The target is a DUF3889 domain-containing protein from Paenibacillaceae, and the sequence may represent just one domain of it.

Target sequence: MLWICCLSILASTAFARHPEPEPSYAKWGNMAVQETMKRYGFPIIDYLHVGRTYISARKAEEKFKLWLRKPDGKEFGVYVTIRFDPVTDRVETIGFEETNR

The binder is an antibody Fv with a heavy chain (HC) and a light chain (LC), starting as: VH: DVQLQESGPSLVKPSQTLSLTCSVTGDSVTSRAWSWIRKFPGNRLEYMGFVLRAGLALYNPSLKSRISITRDTSKNQYYLDLNSVTTEDTATYYCANIELDYWGQGTLVTVSA VL: DIVLTQSPATLSVTPGNSVSLSCRASQSVRNTLHWYQQKSHESPRLLIKYASILQSGIPSRFSGSGSGTDFTLSINSVETEDFGMYFCQQGSSFPPTFGGGTKLEIK

Predicted structure:
């Protein structure tokens, strides 16, 4: 009884965890992950946001490096480049470039 | 050798936030990608989402903006927060790695007034 | 979401006999289809990865086959410890999805 009460009190006074703010690129990172998963069928275990590049007023690229794990346990990287219209966020193309690292 | 264990409340009231912890042993929480899965009464499994090693998370659209998966490297734990729960969120919750070959034992959470 | 339909829902078998469990996907998942066993009060246990790759520690009486949309889990000479739920899971498209399960029970 007392232990349950103490645990309940301690649990009820614990502050909720605050989620970290989403990175500004999270929408594009999530797209890169989903498209890479669909293309390769392997789990994606890590990512790096390479950055955004503005090509023109109506063309931008978001580039990520993703790491995938093969069935045999070996990892490899894929550069994913999402080209889009930064005014509308409409995606034009998504490119993939594998790396042996 | 990786082991996962869920912990948290077994009873949550509707409209509250369901908060669960997964404790990881045998590996660092930052060295792998981690998932949450739940199993409803009637044996339906639902993949909830994952968090990658560098912190990017991806969530099942069925959970919309209600879900958050976060980590604490100092405690070697990762977390599930599910907002605004209803009785339909009653399920057994599992933590697992992203490959779904290491699973916790599961924890039943009942959402009831 | 990719829907996985498992059949039959329940399969009754006498130990020593062989069975096959079906999983059908609503669209191609290529070979990214995995099989799990879940016994009462236990967590899911991965049996077969990528349609046909038997996982370490899983008895060789288990095997998997299929590609695209039609997949089969086979258990040769069922043993008493094999009774329980079996789920397929696709990893081709997010979110990963699970079949509704087949309950394997003693006849």
């Amino acid at each position: 009884m007392l232990w349950i009460c103490c645990l309940s009190i301690l649990a009820s006074t614990a502050f909720a965890r605050h989620p970290e703010p989403e990175p500004s690129y999270a929408k594009w990172g999530n797209m890169a992950v989903q498209e890479t998963m669909k293309r390769y069928g392997f789990p994606i275990i890590d990512y790096l946001h390479v950055g955004r590049t503005y090509i023109s007023a109506r063309k931008a690229e978001e580039k990520f490096k993703l790491w995938l794990r093969k069935p045999d346990g070996k990892e490899f990287g894929v550069y994913v480049t999402i080209r889009f219209d930064p005014v509308t966020d409409r995606v034009e193309t998504i490119g993939f470039e594998e790396t042996n690292r | 050798d990786v082991q996962l264990q869920e912990s948290g409340p077994s009873l949550v009231k509707p409209s509250q936030t369901l908060s669960l912890t997964c404790s990881v042993t045998g590996d660092s929480v930052t060295s792998r990608a981690w998932s949450w899965i739940r199993k409803f009464p009637g044996n339906r499994l639902e993949y909830m989402g994952f968090v990658l090693r560098a912190g990017l998370a991806l969530y099942n659209p069925s959970l919309k903006s209600r879900i958050s998966i976060t980590r604490d490297t100092s405690k070697n734990q990762y977390y599930l927060d599910l907002n605004s729960v209803t009785t339909e969120d009653t399920a057994t919750y599992y933590c697992a790695n992203i490959e779904l070959d290491y699973w916790g034992q599961g924890t039943l959470v009942t959402v009831s007034a | 979401d990719i829907v996985l339909t498992q059949s039959p829902a329940t399969l009754s078998v006498t130990p020593g006999n062989s069975v096959s469990l079906s999983c059908r996907a609503s669209q191609s998942v290529r070979n990214t289809l995995h099989w799990y066993q879940q016994k009462s009060h236990e967590s899911p246990r991965l049996l077969i990865k990528y349609a046909s790759i038997l996982q370490s520690g899983i008895p060789s009486r288990f095997s998997g086959s299929g590609s695209g949309t039609d997949f089969t889990l086979s258990i040769n000479s069922v043993e008493t410890e094999d009774f329980g739920m079996y789920f397929c899971q696709q990893g081709s498209s997010f979110p990963p999805t699970f079949g509704g399960g087949t309950k394997l029970e003693i006849k």

The target site runs from a helical stretch (G29 to Y40) through a loop (G41 to I44) into a strand (I45 to Y47), with R69 and P71 nearby. Numbering is sequential along each chain rather than by an antibody scheme, and residues without an HC or LC label belong to the target.

All structures and binding changes here are computed, not measured. Each variant is compared with the baseline, the best design so far, and its replacements are kept only if it becomes the new baseline.

## Variant 1: HC 58 and LC 53

What do tyrosines do in CDR-H2 and CDR-L2, as HC L58Y and LC I53Y?

Prediction: Affinity decreases. HC L58 lies against N30 and Q34 on the helix, and the tyrosine trades Q34 for V33, which HC F50 no longer reaches. LC Y53 makes no steady contact where isoleucine grazed P71. CDR-L3 gains hydrogen bonds to Q34, but these apparently do not offset the disturbed packing.

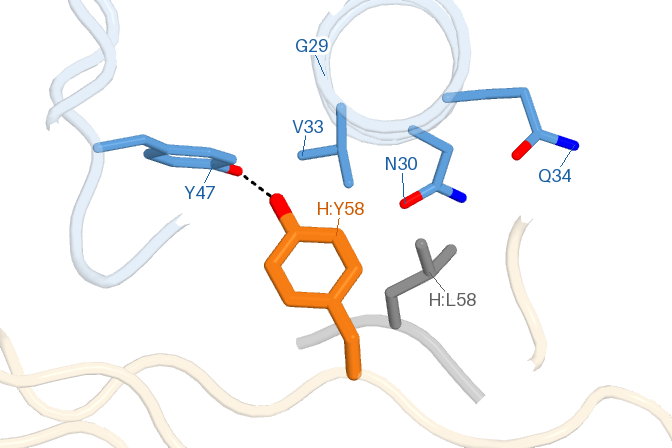
HC L58Y near target N30, V33 and Q34, with the old side chain gray, the new one orange and target residues blue. The close-ups each come from a single predicted structure, whose polar contacts are dashed; the description keeps to bonds found in a majority of the models.

## Variant 2: HC 54 and 56

How does CDR-H2 take HC A54P with HC L56I?

Prediction: The pair is tolerated, with about the same modelled binding. Proline, which has no backbone NH, loses alanine's hydrogen bond to D46 and touches E20 instead of Y47. Isoleucine keeps leucine's contacts with G29 and Y47 and adds A26, so gains and losses may balance.

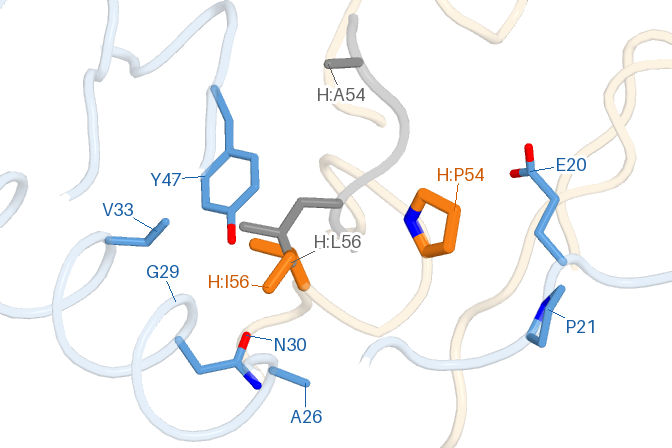
HC A54P and HC L56I near target E20, A26, G29 and Y47.

## Variant 3: HC 52 and LC 30

What follows from HC L52R in CDR-H2 and LC R30Q in CDR-L1?

Prediction: The pair is highly damaging, and no reliable complex emerges. In the baseline, HC L52 nestles against I44 through Y47, while LC R30 hydrogen-bonds to the K38 backbone. A charge on that largely hydrophobic patch could be costly, though either replacement may be responsible.

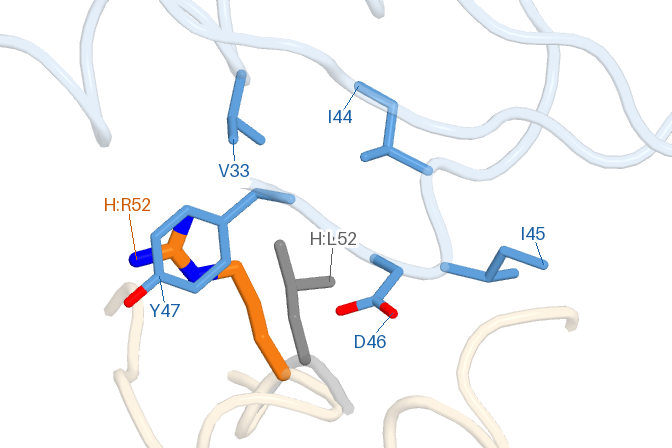
HC L52R near target I44 through Y47, with the variant laid onto the earlier pose.

## Variant 4: HC 53 and 56

What if HC L56I is paired with HC R53V?

Prediction: The variant is inferior by the score. HC R53 forms salt bridges with D46 and E75 and a backbone hydrogen bond with I45, whereas valine only rests against D46. HC I56 keeps Y47 but loses G29. Since that isoleucine was tolerated in variant 2, suspicion falls on the lost arginine.

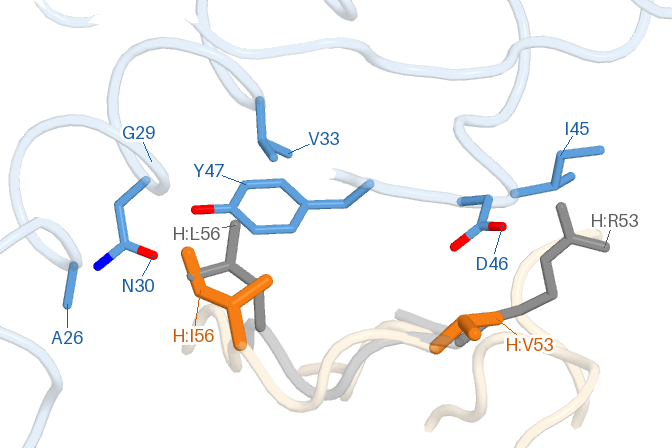
HC R53V and HC L56I near target G29, I45, D46 and Y47.

## Variant 5: HC 52 and 53

How do the neighbouring replacements HC L52D and HC R53Y fare?

Prediction: Binding is much weaker in the model, which cannot place the antibody with confidence. Aspartate would put a negative charge near D46 in place of leucine's hydrophobic contact, and tyrosine cannot make arginine's salt bridges. Both are plausible causes.

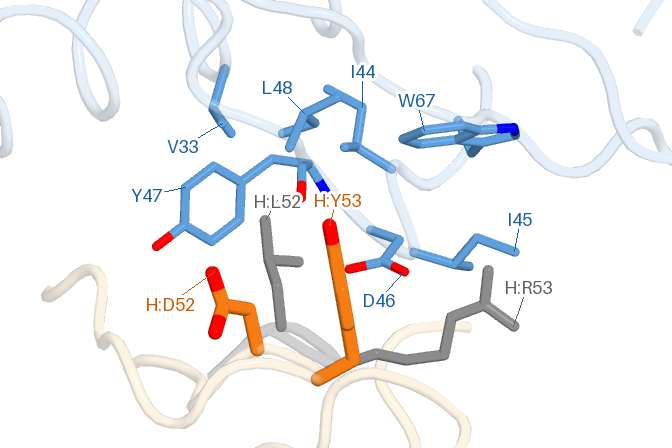
HC L52D and HC R53Y near target I44 through Y47, with the variant laid onto the earlier pose.

## Variant 6: HC 54 and LC 92

What comes of HC A54S together with LC S92L in CDR-L3?

Prediction: Affinity increases greatly. HC S54 keeps alanine's backbone bond to D46 and its Y47 contact, and adds a side-chain hydrogen bond to D46. LC S92 only brushed M37 and K38, but leucine settles against K38, whose long aliphatic stem suits a hydrophobic partner. Either may contribute, and both enter the new baseline.

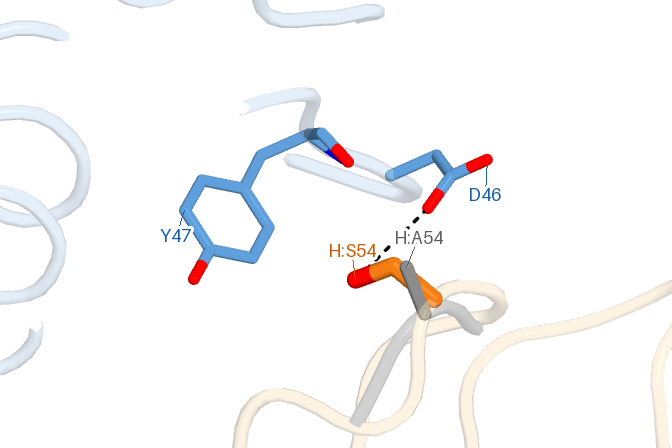
HC A54S beside target D46 and Y47.

## Variant 7: LC 30 and 32

How does CDR-L1 respond to LC R30D and LC T32S?

Prediction: The effect is strongly negative. LC R30 donates hydrogen bonds to the backbone of K38 and R39, while aspartate makes no lasting contact. The exposed carbonyls at a helix's end probably favor a positive donor over an acid. LC S32 exchanges threonine's packing against G41 for a hydrogen bond to its backbone.

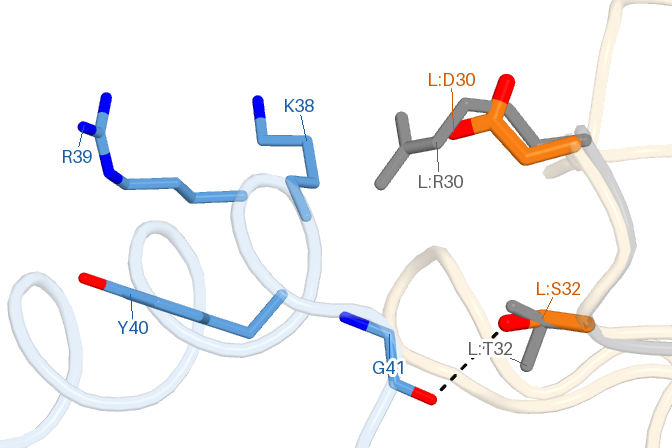
LC R30D and LC T32S near target K38, R39 and G41.

## Variant 8: HC 53 and LC 92

What happens with two aromatics, HC R53F and LC L92W?

Prediction: Affinity decreases sharply, and the model finds no trustworthy arrangement. Phenylalanine cannot pair with D46 or E75 as arginine does, and tryptophan may be too bulky for leucine's place against K38. Without a reliable structure, both explanations are tentative.

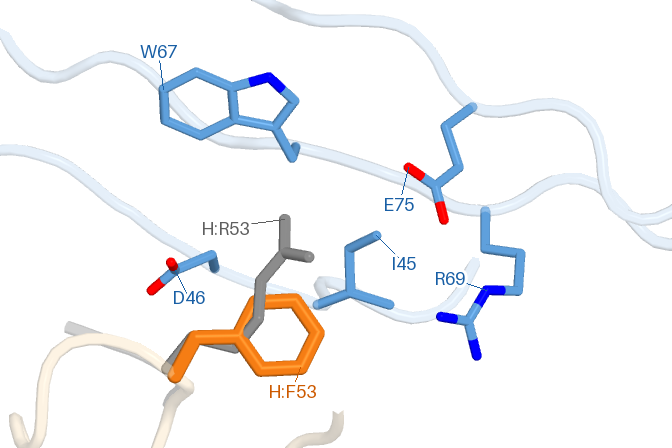
HC R53F with target I45, D46, R69 and E75.

## Variant 9: HC 50 and 98

What is the effect of HC F50T in CDR-H2 with HC I98L in CDR-H3?

Prediction: Modelled binding is weaker. HC L98 meets P43 and I45 more fully than isoleucine did, but the small threonine loses phenylalanine's contact with V33. Contacts from HC L52 to I44 and LC P96 to M37 also disappear, suggesting that the ring may support the surrounding packing.

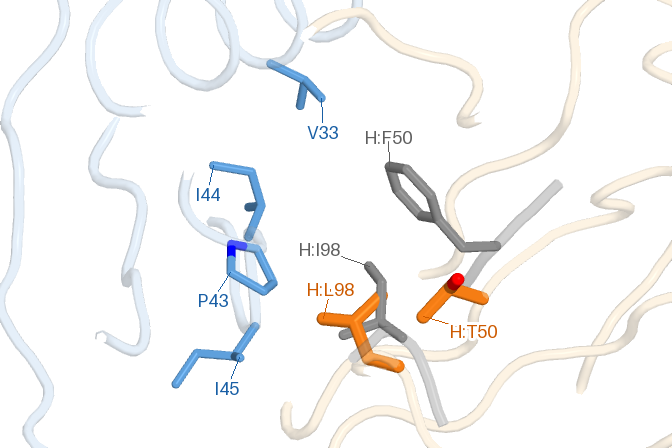
HC F50T and HC I98L near target V33, P43 and I45.

## Variant 10: HC 54 and 99

Where does HC S54P lead when joined by HC E99Y in CDR-H3?

Prediction: The pair is advantageous. HC E99 touches P43 and forms a salt bridge with R69, while tyrosine lies across P43, I45 and R69 and hydrogen-bonds to the arginine. Proline gives up serine's bonds to D46, and HC R53 loses its backbone bond with I45. Broader packing or a stiffer CDR-H2 may compensate. Both replacements join the baseline.

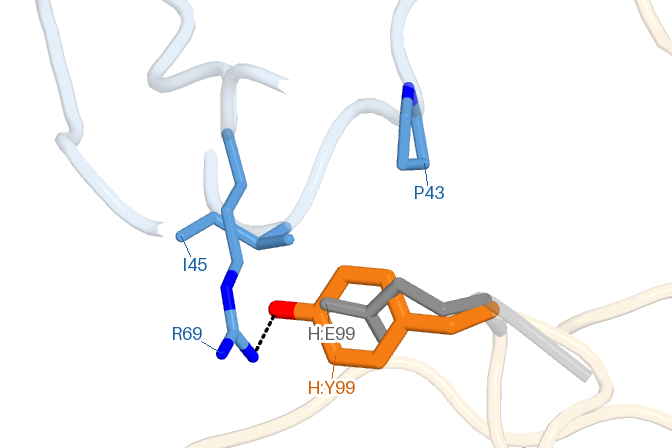
HC E99Y beside target P43, I45 and R69.

## Variant 11: HC 53 and 56

What do HC R53H and HC L56M change?

Prediction: The effect is about neutral. Histidine replaces arginine's salt bridge to D46 with a hydrogen bond, preserving a polar partner for the acid. Methionine keeps G29 and Y47 and extends to N30 and V33, which may offset any cost of the lost charge.

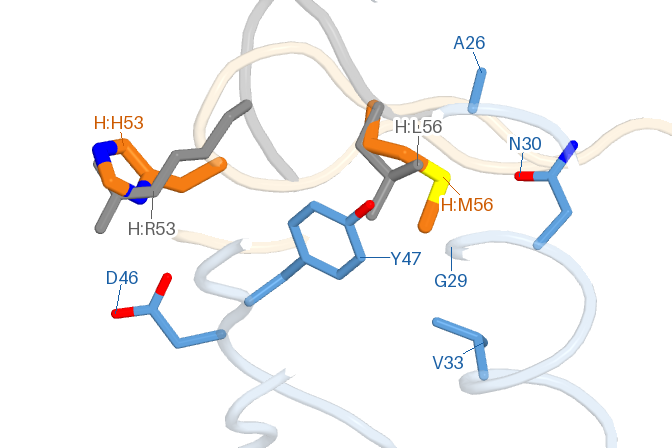
HC R53H and HC L56M near target N30, V33, D46 and Y47.

## Variant 12: HC 54 and LC 32

What results from two smaller residues, HC P54G and LC T32A?

Prediction: The variant is far inferior by the score. Proline only skimmed E20, and glycine gains backbone hydrogen bonds to D46 and Y47, so those contacts do not explain the drop. Glycine may make the loop too flexible, or the cost may lie with alanine, which scarcely reaches threonine's partner G41.

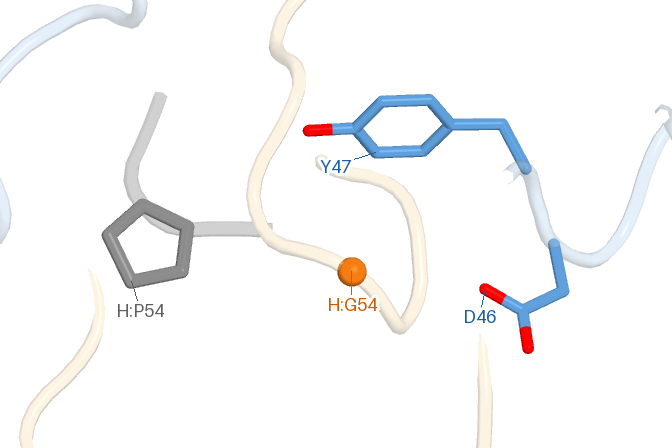
HC P54G near target D46 and Y47, with the old binder laid onto the new pose.

## Variant 13: LC 49 and 94

How do framework LC K49E and CDR-L3 LC F94L affect the interface?

Prediction: Affinity decreases steeply. Glutamate gains a salt bridge with R69 where lysine only grazed P71, and leucine retains phenylalanine's partners, Q34 and M37. However, LC T32 comes away from G41, LC L92 from K38 and HC L52 from I44. A shifted fit may outweigh the new charge pair.

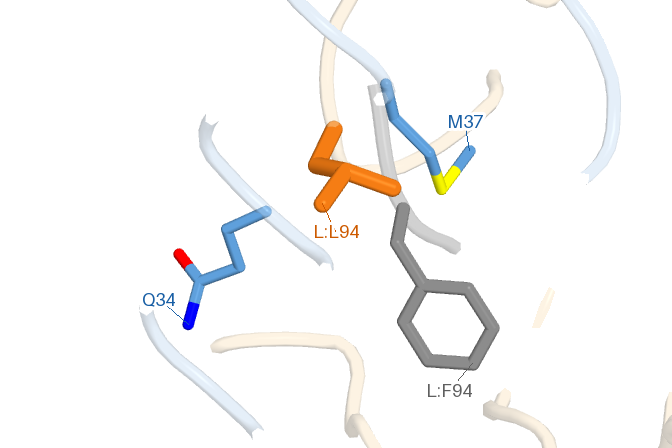
LC F94L beside target Q34 and M37.

## Variant 14: HC 55 and LC 92

What about HC G55E in CDR-H2 with LC L92Y?

Prediction: The effect is strongly negative. Glycine hardly met P23, whereas glutamate reaches P23, Y25 and Y47 and hydrogen-bonds to Y47. Tyrosine stays against K38, as leucine did, but LC R30 loses its bond to that residue's backbone. The ring may crowd this spot, or CDR-H2 may need a backbone shape that favors glycine.

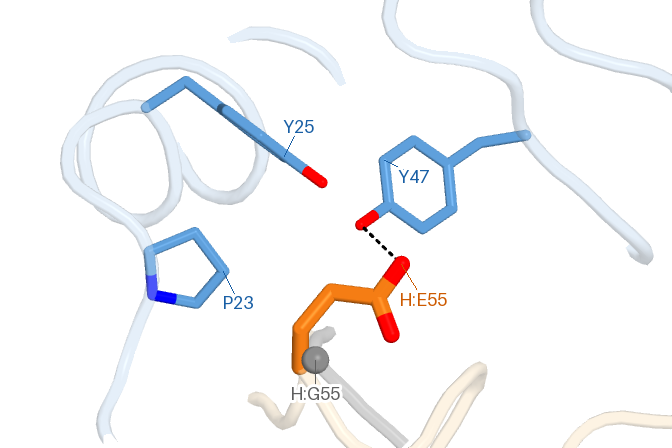
HC G55E near target P23, Y25 and Y47.

## Variant 15: HC 54 and 58

How does CDR-H2 handle HC P54H and HC L58H?

Prediction: These replacements are severely damaging, leaving the binding arrangement uncertain. Baseline HC L58 covers N30, V33 and Q34, while HC P54 has little contact. A polar ring may suit the helix face poorly, in keeping with the tyrosine in variant 1, but the loss of proline could also matter.

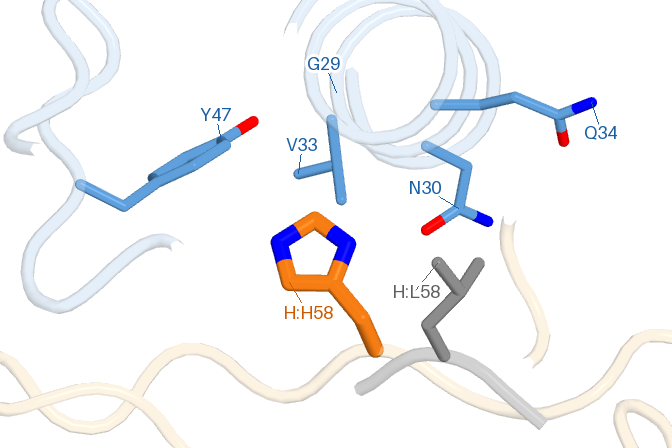
HC L58H with target N30, V33 and Q34.

## Variant 16: HC 56 and 99

What happens when HC L56F accompanies HC Y99E, a return to the starting residue?

Prediction: Modelled binding is stronger. Phenylalanine adds N30 and V33 to leucine's G29 and Y47, plausibly filling the space between helix and strand. Glutamate gives up tyrosine's I45 contact but restores the R69 salt bridge. LC K49 and LC Y50 also gain hydrogen bonds to the backbones of P71 and G41, respectively. The baseline takes both replacements, whose separate effects are unknown.

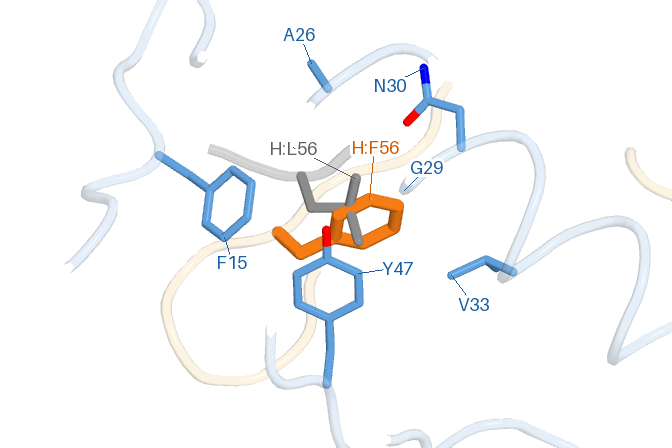
HC L56F among target G29, N30, V33 and Y47.

## Variant 17: HC 52 and LC 32

What does HC L52F do alongside LC T32S?

Prediction: Affinity decreases. Phenylalanine adds V33 and D46 to leucine's I44, I45 and Y47, but serine largely loses threonine's contact with G41. The hydrogen bonds from LC Y50 to G41 and LC L92 to K38 also vanish. Looser light-chain contact may cost more than the larger ring gains.

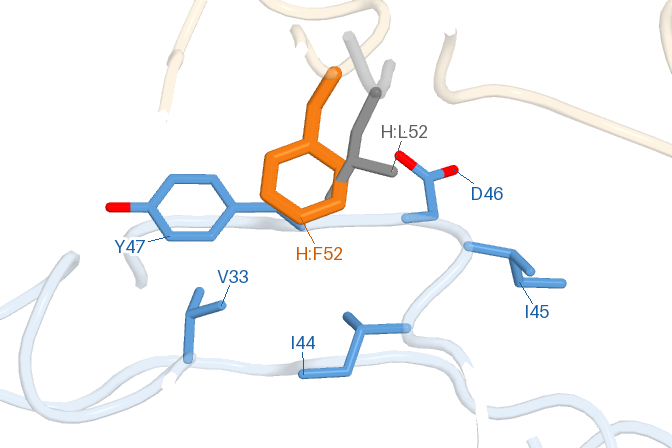
HC L52F near target V33 and I44 through Y47.

## Variant 18: HC 56 and 59

How do the polar CDR-H2 replacements HC F56S and HC Y59N fare?

Prediction: Binding is far weaker in the model. Serine keeps only Y47 of phenylalanine's partners, and HC L52 slips off I44 and I45. Neither residue at HC 59 touches the target steadily, so lost packing at HC 56 is the likelier cause, although an indirect role for the tyrosine remains possible.

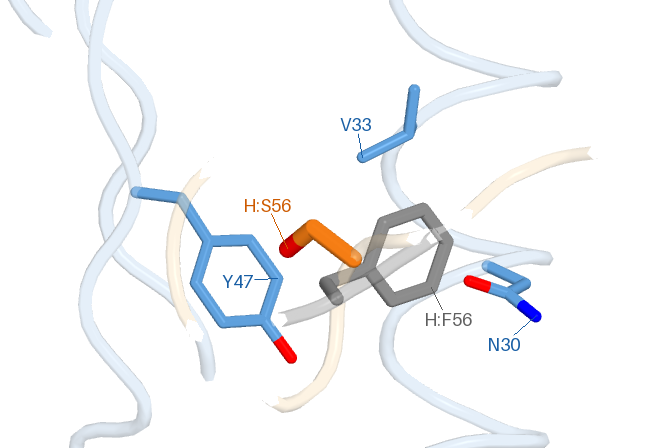
HC F56S near target N30, V33 and Y47, with the old binder laid onto the new pose.

## What the predictions favor

The best design is variant 16, which carries HC A54P, HC L56F and LC S92L. Its interface is confidently modelled, and its predicted binding is far stronger than at the start.

Final sequence: VH: DVQLQESGPSLVKPSQTLSLTCSVTGDSVTSRAWSWIRKFPGNRLEYMGFVLRPGFALYNPSLKSRISITRDTSKNQYYLDLNSVTTEDTATYYCANIELDYWGQGTLVTVSA VL: DIVLTQSPATLSVTPGNSVSLSCRASQSVRNTLHWYQQKSHESPRLLIKYASILQSGIPSRFSGSGSGTDFTLSINSVETEDFGMYFCQQGLSFPPTFGGGTKLEIK

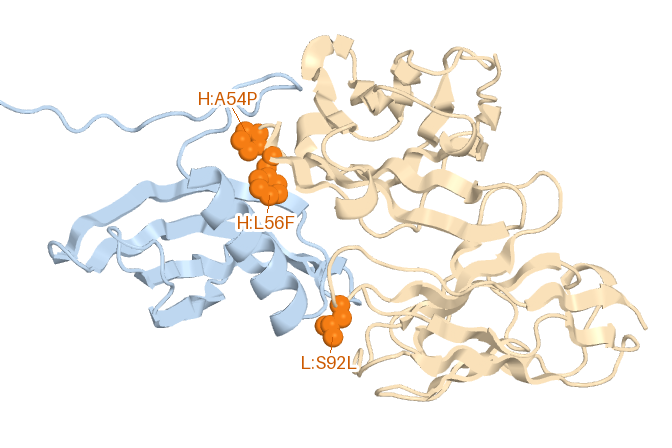
The whole final complex, with the target pale blue, the binder pale orange and side chains that differ from the start as orange spheres.

Since replacements come in pairs, preferences at single positions are inferences. The predictions favor hydrophobic cover over the target's helix and strand: leucine at HC 52 against I44, I45 and Y47, a large nonpolar residue such as phenylalanine at HC 56, and leucine at HC 58. On the light chain, they favor LC F94 against Q34 and M37, LC L92 against K38 and LC T32 against G41.

Around this core, D46 suits arginine or possibly histidine at HC 53, and R69 accepts glutamate or tyrosine at HC 99. The K38 and R39 backbone suits a donor such as LC R30. Serine and proline both appear in improved designs at HC 54.

The predictions argue against charges at HC 52, residues at HC 53 that cannot bond well with D46, aromatics at HC 58 or LC 92, and shrinking HC 50, HC 56 or LC 32. An added hydrogen bond or salt bridge is no guarantee of stronger predicted binding when the packing around it loosens.